# Side-chain changes in a nanobody against a Moraxella EexN family lipoprotein

The target was an EexN family lipoprotein from Moraxella: MKLINMILIGAAITAVTGCQYQPRSSEYYRANLEQAQKDEQKCQQMRASGKEPNAVLAKNCRIAHDILLRRANAGVAAAIKNS

The starting nanobody, numbered sequentially along its chain: EVQLVESGGGLVQAGGSLRLFCAASGFTVSDYLMAWLRQAPGKRREWVADIWPNGSIQYADSVKDRFTISRDNAKNTVSLQMNSLKPEDTAIYFCARLDVQKGYNLLNAKVTKLYWGQGTQVTVSS

This is the structural model for those sequences.
């Protein structure tokens, strides 16, 4: 069984795998923006080379991307308001 | 030369729908951050929705689930489908291209230049 290792997101995980990536939360990425950028870049580089990230990393990248995008858009909205 | 021409505005009853169109020339819309902005009388210009080069989309909370931004790369256009319109949606709507620092990642994205067209009036009556 190779479910997360693990790993826990405040959630009970009853089966754990040999995955080297831990699930991360939105709260984690809001507090660790440089790690969010790093994880998203890793997924982008893997896909550019024809490799699909595994399920844990892919989910982490989606969460990291959302956090980074919301941050960028807040700056965009502010720039428009002040223009 | 960058040009943006908005169309599709008009007068509509509350609860109605309109679709706005933005024809872009002088650049390819899929290469840039494209946005819809609006300005109601006596108010500051506000961001409504945007679509990033990688296809990611965001909406202002006030229009989320009612408006849909899309782009048509073959026609080099951006559109805004507006449903369930309310009187408070009354504004001049502008299509915009936003230049973000080149090579900049999302963590540090900053708008360096803003281009917009003449706008199209949307009036929602009760």
């Amino acid at each position: 069984m190779k479910l997360i290792n693990m790993i826990l997101i405040g959630a009970a995980i009853t089966a754990v795998t040999g995955c080297q990536y831990q699930p991360r939360s939105s709260e984690y990425y809001r507090a660790n923006l440089e790690q969010a950028q790093k994880d998203e870049q890793k997924c982008q580089q893997m896909r550019a080379s024809g490799k699909e990230p595994n399920a844990v990393l892919a989910k982490n990248c989606r969460i990291a991307h959302d956090i980074l995008l919301r941050r960028a858009n807040a700056g965009v909205a502010a720039a428009i308001k002040n223009s | 030369e960058v040009q943006l021409v908005e169309s599709g505005g008009g007068l509509v009853q509350a609860g109605g729908s309109l679709r706005l169109f933005c024809a872009a020339s002088g650049f390819t819309v899929s290469d840039y951050l494209m946005a819809w902005l609006r300005q109601a009388p006596g108010k500051r210009r506000e961001w409504v929705a945007d679509i990033w080069p990688n296809g990611s989309i965001q909406y202002a909370d006030s229009v989320k689930d009612r408006f849909t931004i899309s782009r048509d790369n073959a026609k080099n256009t951006v559109s805004l489908q507006m449903n369930s319109l309310k009187p408070e949606d009354t504004a001049i709507y502008f299509c915009a291209r936003l230049d973000v620092q080149k090579g900049y990642n999302l963590l540090n994205a900053k708008v360096t230049k803003l281009y917009w067209g003449q706008g199209t009036q949307v009036t929602v009556s009760s």

All structures and binding outcomes here were predicted by computer, and none was measured.

## CDR3 and Trp52 of CDR2

The first mutant, Leu98Tyr/Asn105Leu, was predicted to bind worse than the starting design, which remained the incumbent. In CDR3, Leu98 had rested against the target's Val76 and Ile80, and Asn105 against its Gln37. The mutant could not be placed reliably on the target, so its contacts offered no explanation.

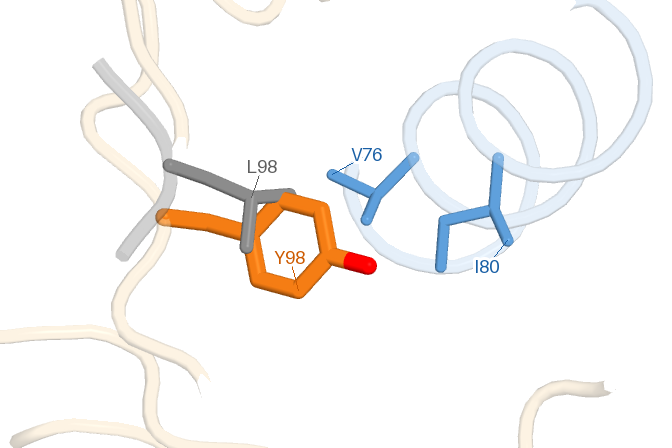
Leu98Tyr is shown with the old side chain in gray, the new one in orange, and target Val76 and Ile80 in blue. Throughout, dashed lines are the polar contacts of just the one model drawn; only those that persist from model to model count as bonds in the text.

Trp52Leu, in CDR2, was a poorer predicted binder. The tryptophan had covered target Leu69 and Ala72 and formed a hydrogen bond with Asn73. No dependable pose emerged with leucine, which probably lacked the necessary combination of a broad ring and a hydrogen-bond donor.

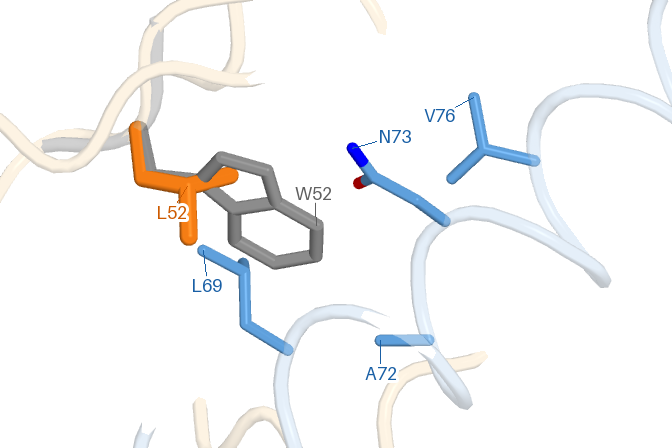
Trp52Leu is overlaid on the earlier pose beside target Leu69, Ala72, Asn73 and Val76.

The predicted effect of Leu98Tyr/Leu106Val was negative. These CDR3 leucines had met hydrophobic target residues, Leu98 at Val76 and Ile80 and Leu106 at Leu68. The new pose was uncertain. Tyrosine may have been too bulky at position 98, but it was never tried alone.

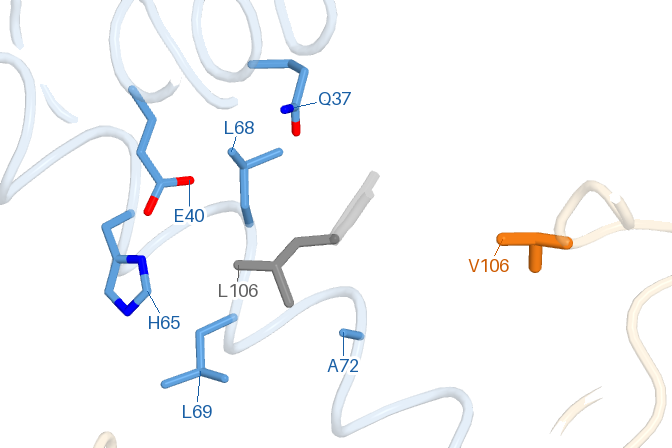
Leu106Val is overlaid on the earlier pose near target Gln37, Leu68, Leu69 and Ala72.

Val100Leu/Asn105Ser was predicted to boost binding and became the incumbent. Where Asn105 had leaned against target Gln37, the smaller serine formed a hydrogen bond with it. Position 100, also in CDR3, had no consistent target contact with either side chain, but could have influenced the loop's shape. Neither change could be credited separately.

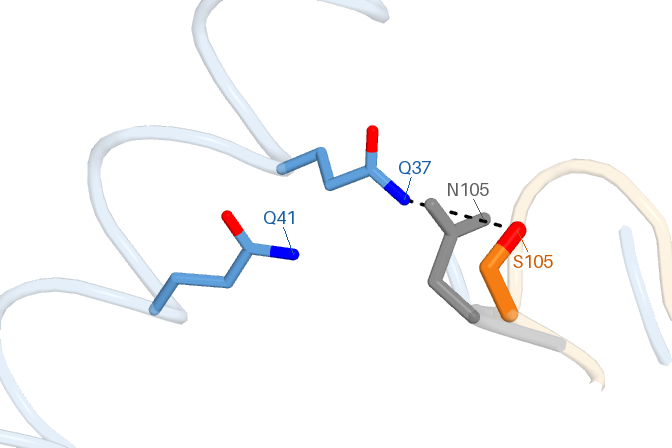
Asn105Ser is shown beside target Gln37 and Gln41.

Leu98Ile was superior by the score and was carried forward. Leucine had touched target Val76 and Ile80, whereas isoleucine touched only Val76, so the contacts did not explain the gain. Isoleucine branches next to the backbone, which may have steadied this end of CDR3.

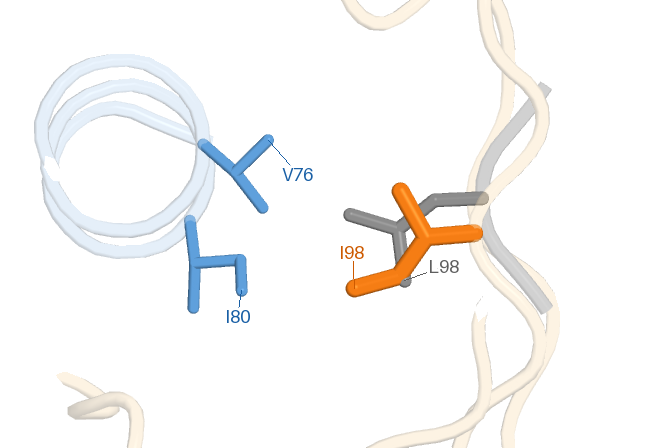
Leu98Ile is shown with target Val76 and Ile80.

Trp52Phe was predicted to bind far worse than the incumbent. Trp52 had lain across target Leu69, Ala72 and Asn73, hydrogen bonding to the last, while the mutant had no reliable placement. An aromatic ring alone was apparently insufficient: phenylalanine is smaller and lacks tryptophan's ring NH.

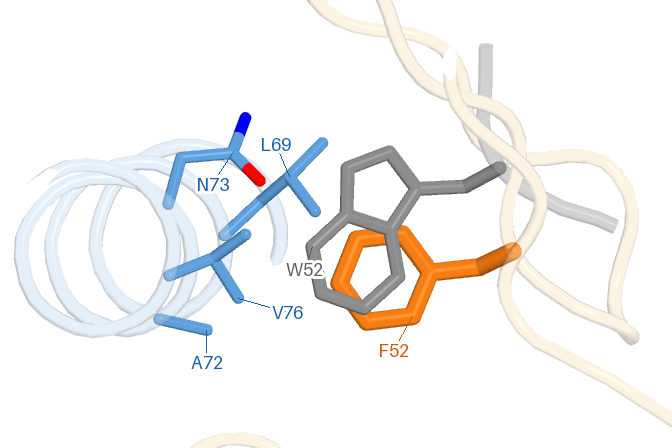
Trp52Phe is shown among target Leu69, Ala72, Asn73 and Val76.

Trp52Arg/Ile98Leu had a strongly negative predicted effect. It removed the tryptophan from target Leu69, Ala72 and Asn73 and undid the favorable change beside Val76, leaving no trustworthy pose. Arginine can donate hydrogen bonds, but its flexible, charged chain was probably a poor substitute for a rigid ring on this largely nonpolar patch.

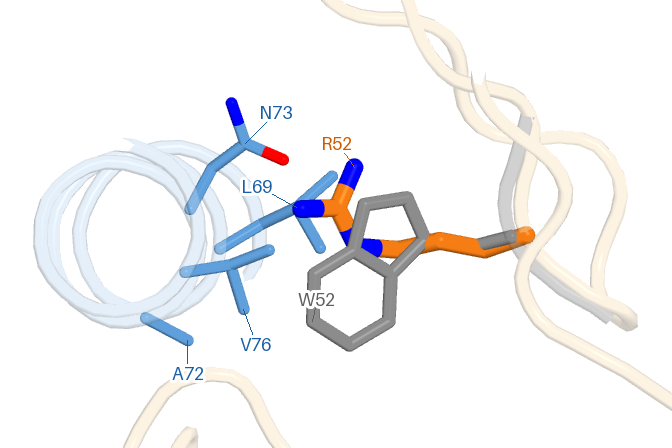
Trp52Arg is overlaid on the earlier pose with target Leu69, Ala72, Asn73 and Val76.

## Position 58 and CDR3 along the target's helical face

Gln58Ala/Leu106Val was inferior by the score. Gln58 in CDR2 had reached target Leu69 and Asn73, but alanine only grazed Asn73. Leu106 had nestled against target Leu68, Leu69 and Ala72, but valine merely brushed Gln37. The binder's Leu33 and Ile98 also lost contact with target Val76, suggesting that the shorter pair loosened the wider interface.

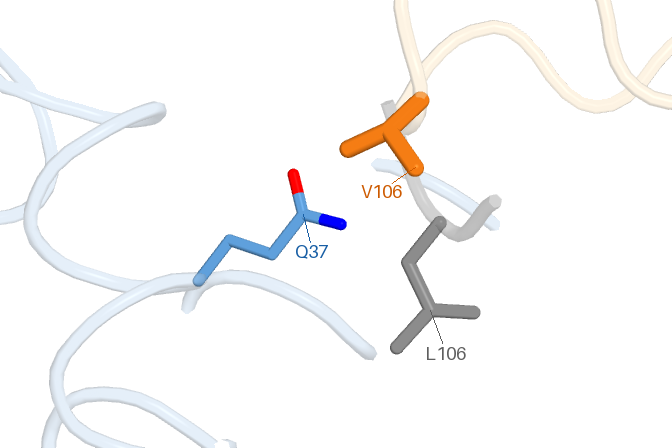
Leu106Val is shown near target Gln37, with the old binder overlaid on the new pose.

Gln58Ile/Leu114Ile was a better predicted binder and took over as incumbent. Ile58 kept the contacts with target Leu69 and Asn73 and added Arg70, whose hydrocarbon stem can suit a nonpolar neighbor. Position 114 in CDR3 met target Ile80 both before and after. Elsewhere, Ile98 reached target Ile80 and the Leu107 backbone gained a hydrogen bond to target Arg71, although Ser56 lost contact with target Leu69. The binder's Lys64 also no longer sat near the similarly charged Arg70. Better packing and less repulsion may both have helped, but the two changes were not tested apart.

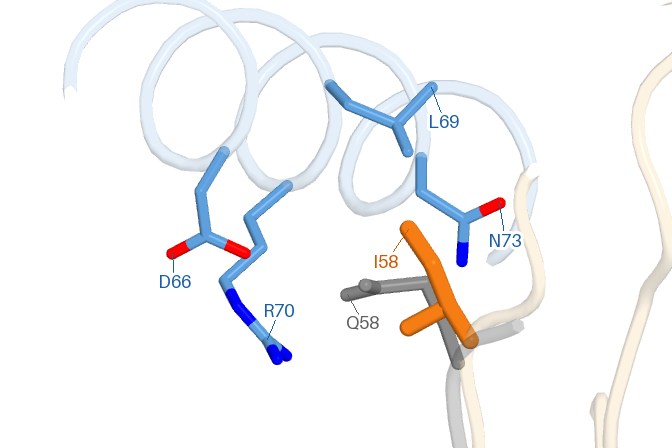
Gln58Ile is shown with target Asp66, Leu69, Arg70 and Asn73.

Ala109Tyr, in CDR3, was predicted to diminish binding. Alanine had scarcely reached target Ala72, whereas tyrosine lay against Ala72, Gly75 and Val76 and hydrogen bonded to their backbone. These added contacts did not account for the decline. Accommodating the large ring may have cost more than it returned.

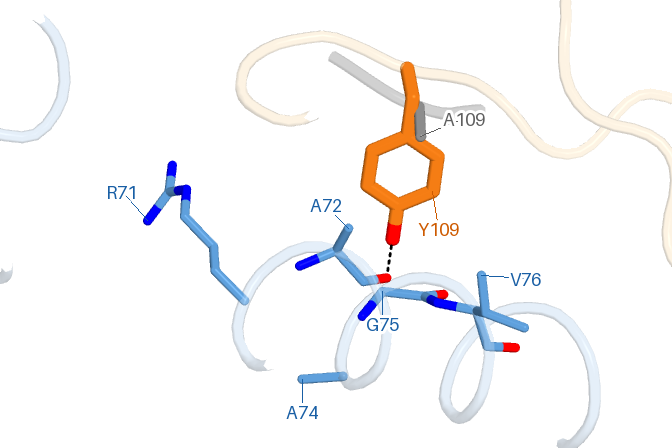
Ala109Tyr is shown beside target Ala72, Gly75 and Val76.

Ser105Asn left predicted binding essentially unchanged, and the incumbent kept its serine. In this background, both side chains made only glancing contact with target Gln37. The hydrogen bond from the Leu107 backbone to target Arg71 disappeared without evident cost. The result cautioned against crediting serine for the earlier gain from Val100Leu/Asn105Ser.

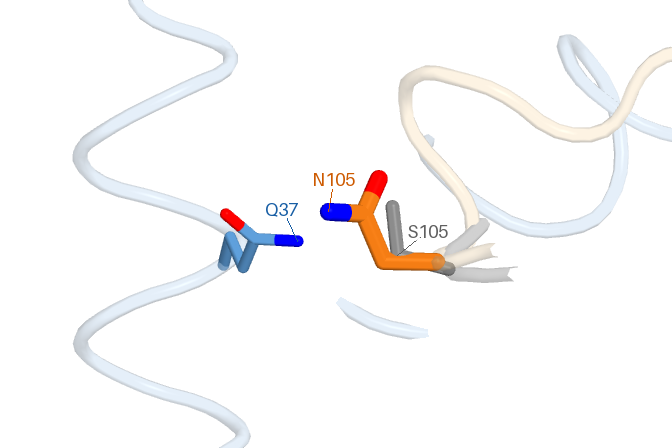
Ser105Asn is shown next to target Gln37.

Ile58Ser/Leu106Val was a far poorer predicted binder. Ser58 formed a hydrogen bond with target Asn73 but gave up isoleucine's packing against Leu69, Arg70 and Asn73. Val106 kept target Leu68 and exchanged Leu69 for Gln37. Trp52 also parted from target Val76, and Leu107 from target Leu68. Both changes withdrew nonpolar surface from Leu69, and the new hydrogen bond apparently could not compensate.

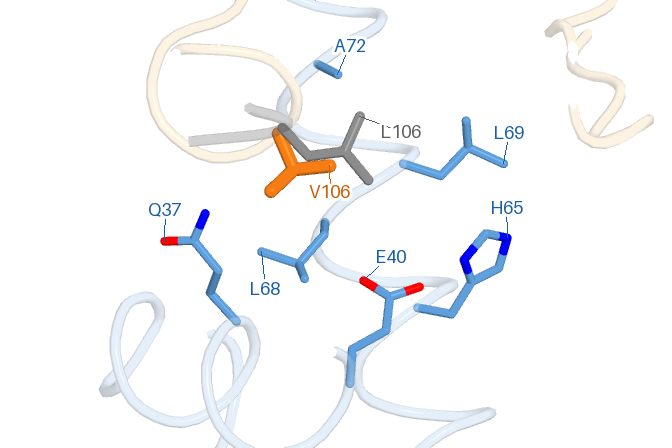
Leu106Val is shown among target Gln37, Leu68, Leu69 and Ala72.

## Around target His65, Leu68 and Leu69

For Ser105Ile/Leu106Tyr, the predicted effect was negative. Ile105 lost serine's faint touch on target Gln37. Tyr106 retained target Leu68 and Leu69 and extended to Glu40, His65 and Ala72. Ala109 settled against target Ala72 too, while the Leu107 backbone lost its bond to Arg71. The broader contact did not explain the result, and either change could have been responsible.

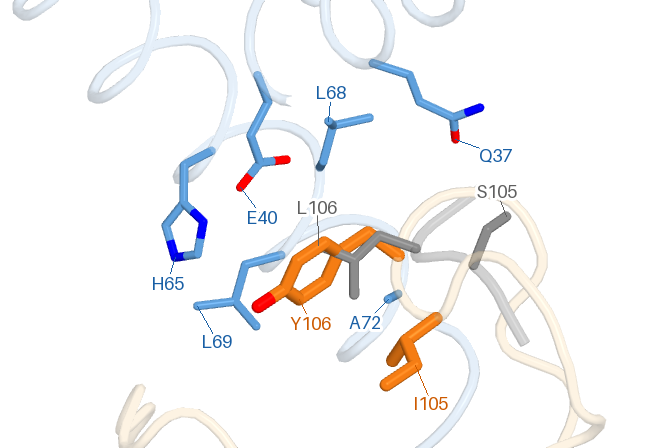
Ser105Ile/Leu106Tyr is shown with target Gln37, Glu40, His65, Leu68, Leu69 and Ala72.

Leu106Ile was predicted to bind worse. Isoleucine held target Leu68 but traded Leu69 for Ala72. The Leu107 backbone bond to target Arg71 was lost, as was the contact between framework Trp116 and target Ser83. Because the two side chains match in size and are similarly hydrophobic, this isolated change suggested a preference for leucine's particular shape.

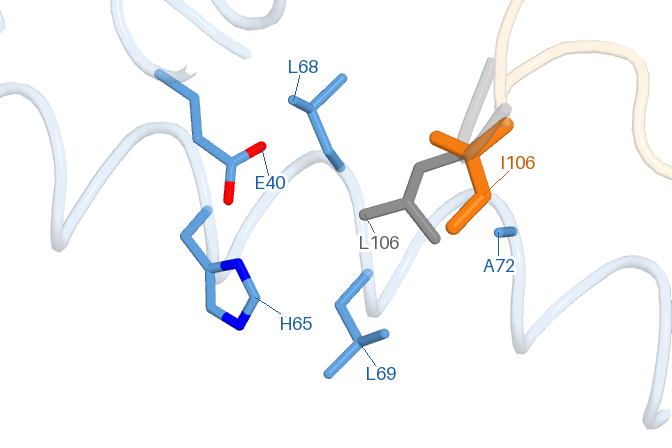
Leu106Ile is shown near target His65, Leu68, Leu69 and Ala72.

Ser56Asp/Ile58Phe, both in CDR2, proved inferior by the score. Asp56 preserved serine's hydrogen bond to target His65 and added contact with Leu69, while Phe58 met the same target residues as isoleucine. The losses lay in the framework, where Arg44, Trp47 and Trp116 parted from target Lys81, Asn73 and Ser83, respectively. The new charge or the larger ring may have shifted how the nanobody sat.

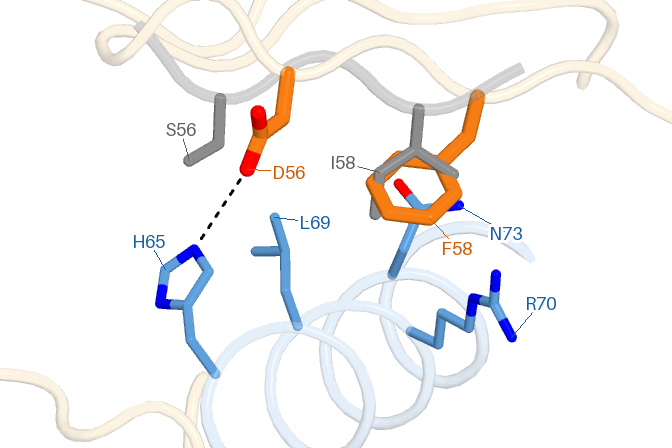
Ser56Asp/Ile58Phe is shown with target His65, Leu69, Arg70 and Asn73.

## CDR3 against target Leu33, Gln37 and Val76

Leu100Val/Leu107Trp was predicted to diminish binding sharply. Leu107 had fitted among target Leu33, Glu34, Gln37 and Leu68. Tryptophan lost Glu34 and rested against Arg71 without the backbone hydrogen bond, while Val100 lost leucine's marginal contact with target Val76. Ser56 gained target Leu69, and Trp116 lost Ser83. The ring may have been too large for this site, although the reversal at position 100 could also have contributed.

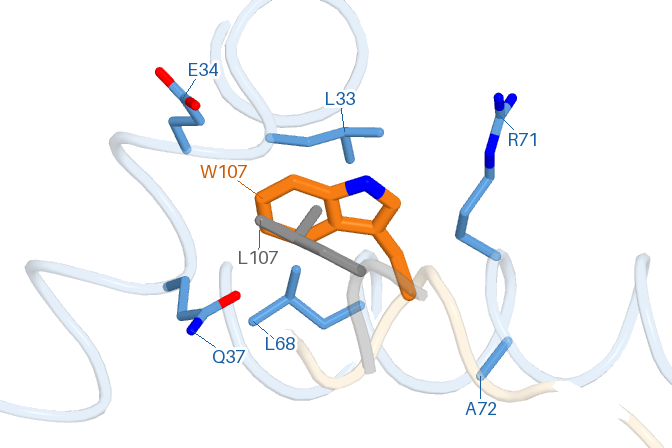
Leu107Trp is shown among target Leu33, Glu34, Gln37, Leu68 and Arg71.

Ile98Val was about level with the incumbent by the score, so isoleucine stayed. Valine retained target Val76 but did not reach Ile80. Together with the earlier advantage of isoleucine over leucine, this suggested that branching near the backbone mattered more here than touching Ile80.

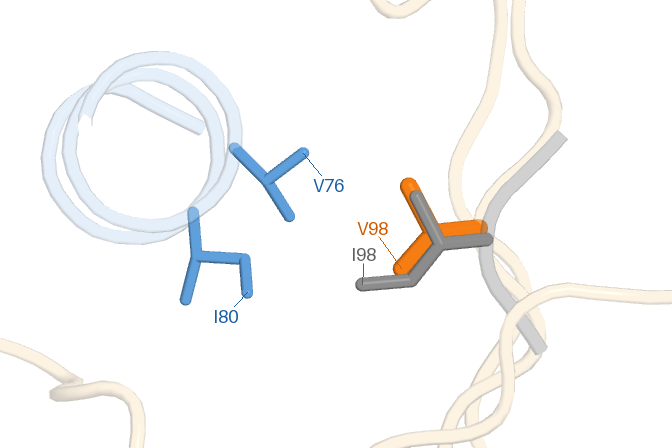
Ile98Val is shown with target Val76 and Ile80.

## The whole interface

The best design carried Gln58Ile/Leu98Ile/Val100Leu/Asn105Ser/Leu114Ile. It was predicted to bind far better than the start, with moderate confidence in the modelled interface.

Its sequence was: EVQLVESGGGLVQAGGSLRLFCAASGFTVSDYLMAWLRQAPGKRREWVADIWPNGSIIYADSVKDRFTISRDNAKNTVSLQMNSLKPEDTAIYFCARIDLQKGYSLLNAKVTKIYWGQGTQVTVSS

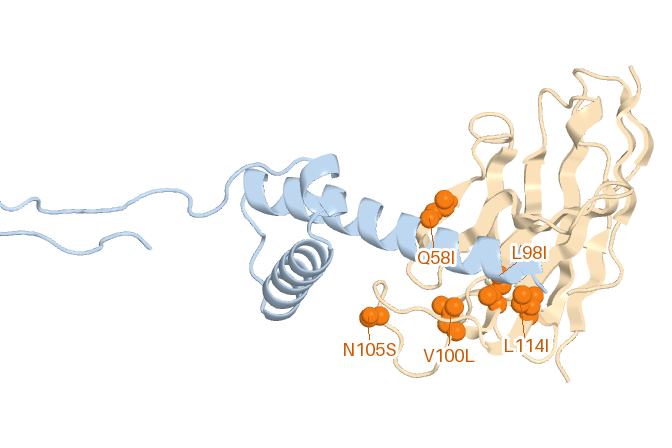
The final complex is shown with the target in pale blue, the binder in pale orange, and side chains that differ from the start as orange spheres.

The predictions favored a largely nonpolar surface laid along the target's helices. In CDR2, this meant tryptophan at 52 to cover target Leu69, Ala72 and Val76 and hydrogen bond to Asn73, with Ile58 alongside and Ser56 bonding to target His65. In CDR3, it meant isoleucine or valine at 98 against target Val76, leucine at 106 against Leu68 and Leu69, and leucine at 107 between Leu68 and the target's Leu33, Glu34 and Gln37. Position 105 accepted serine or asparagine. The binder's own Leu33, Leu37, Trp47, Val111 and Ile114 completed the cover of the target from Val76 to Ile80.

The predictions disfavored replacing Trp52 or Leu106 and placing tyrosine at 109. Small residues or phenylalanine at 58, tyrosine at 98 and tryptophan at 107 also fared poorly, though each was tried only with another change. Overall, side chains of the fitting shape were favored over those that simply touched more of the target.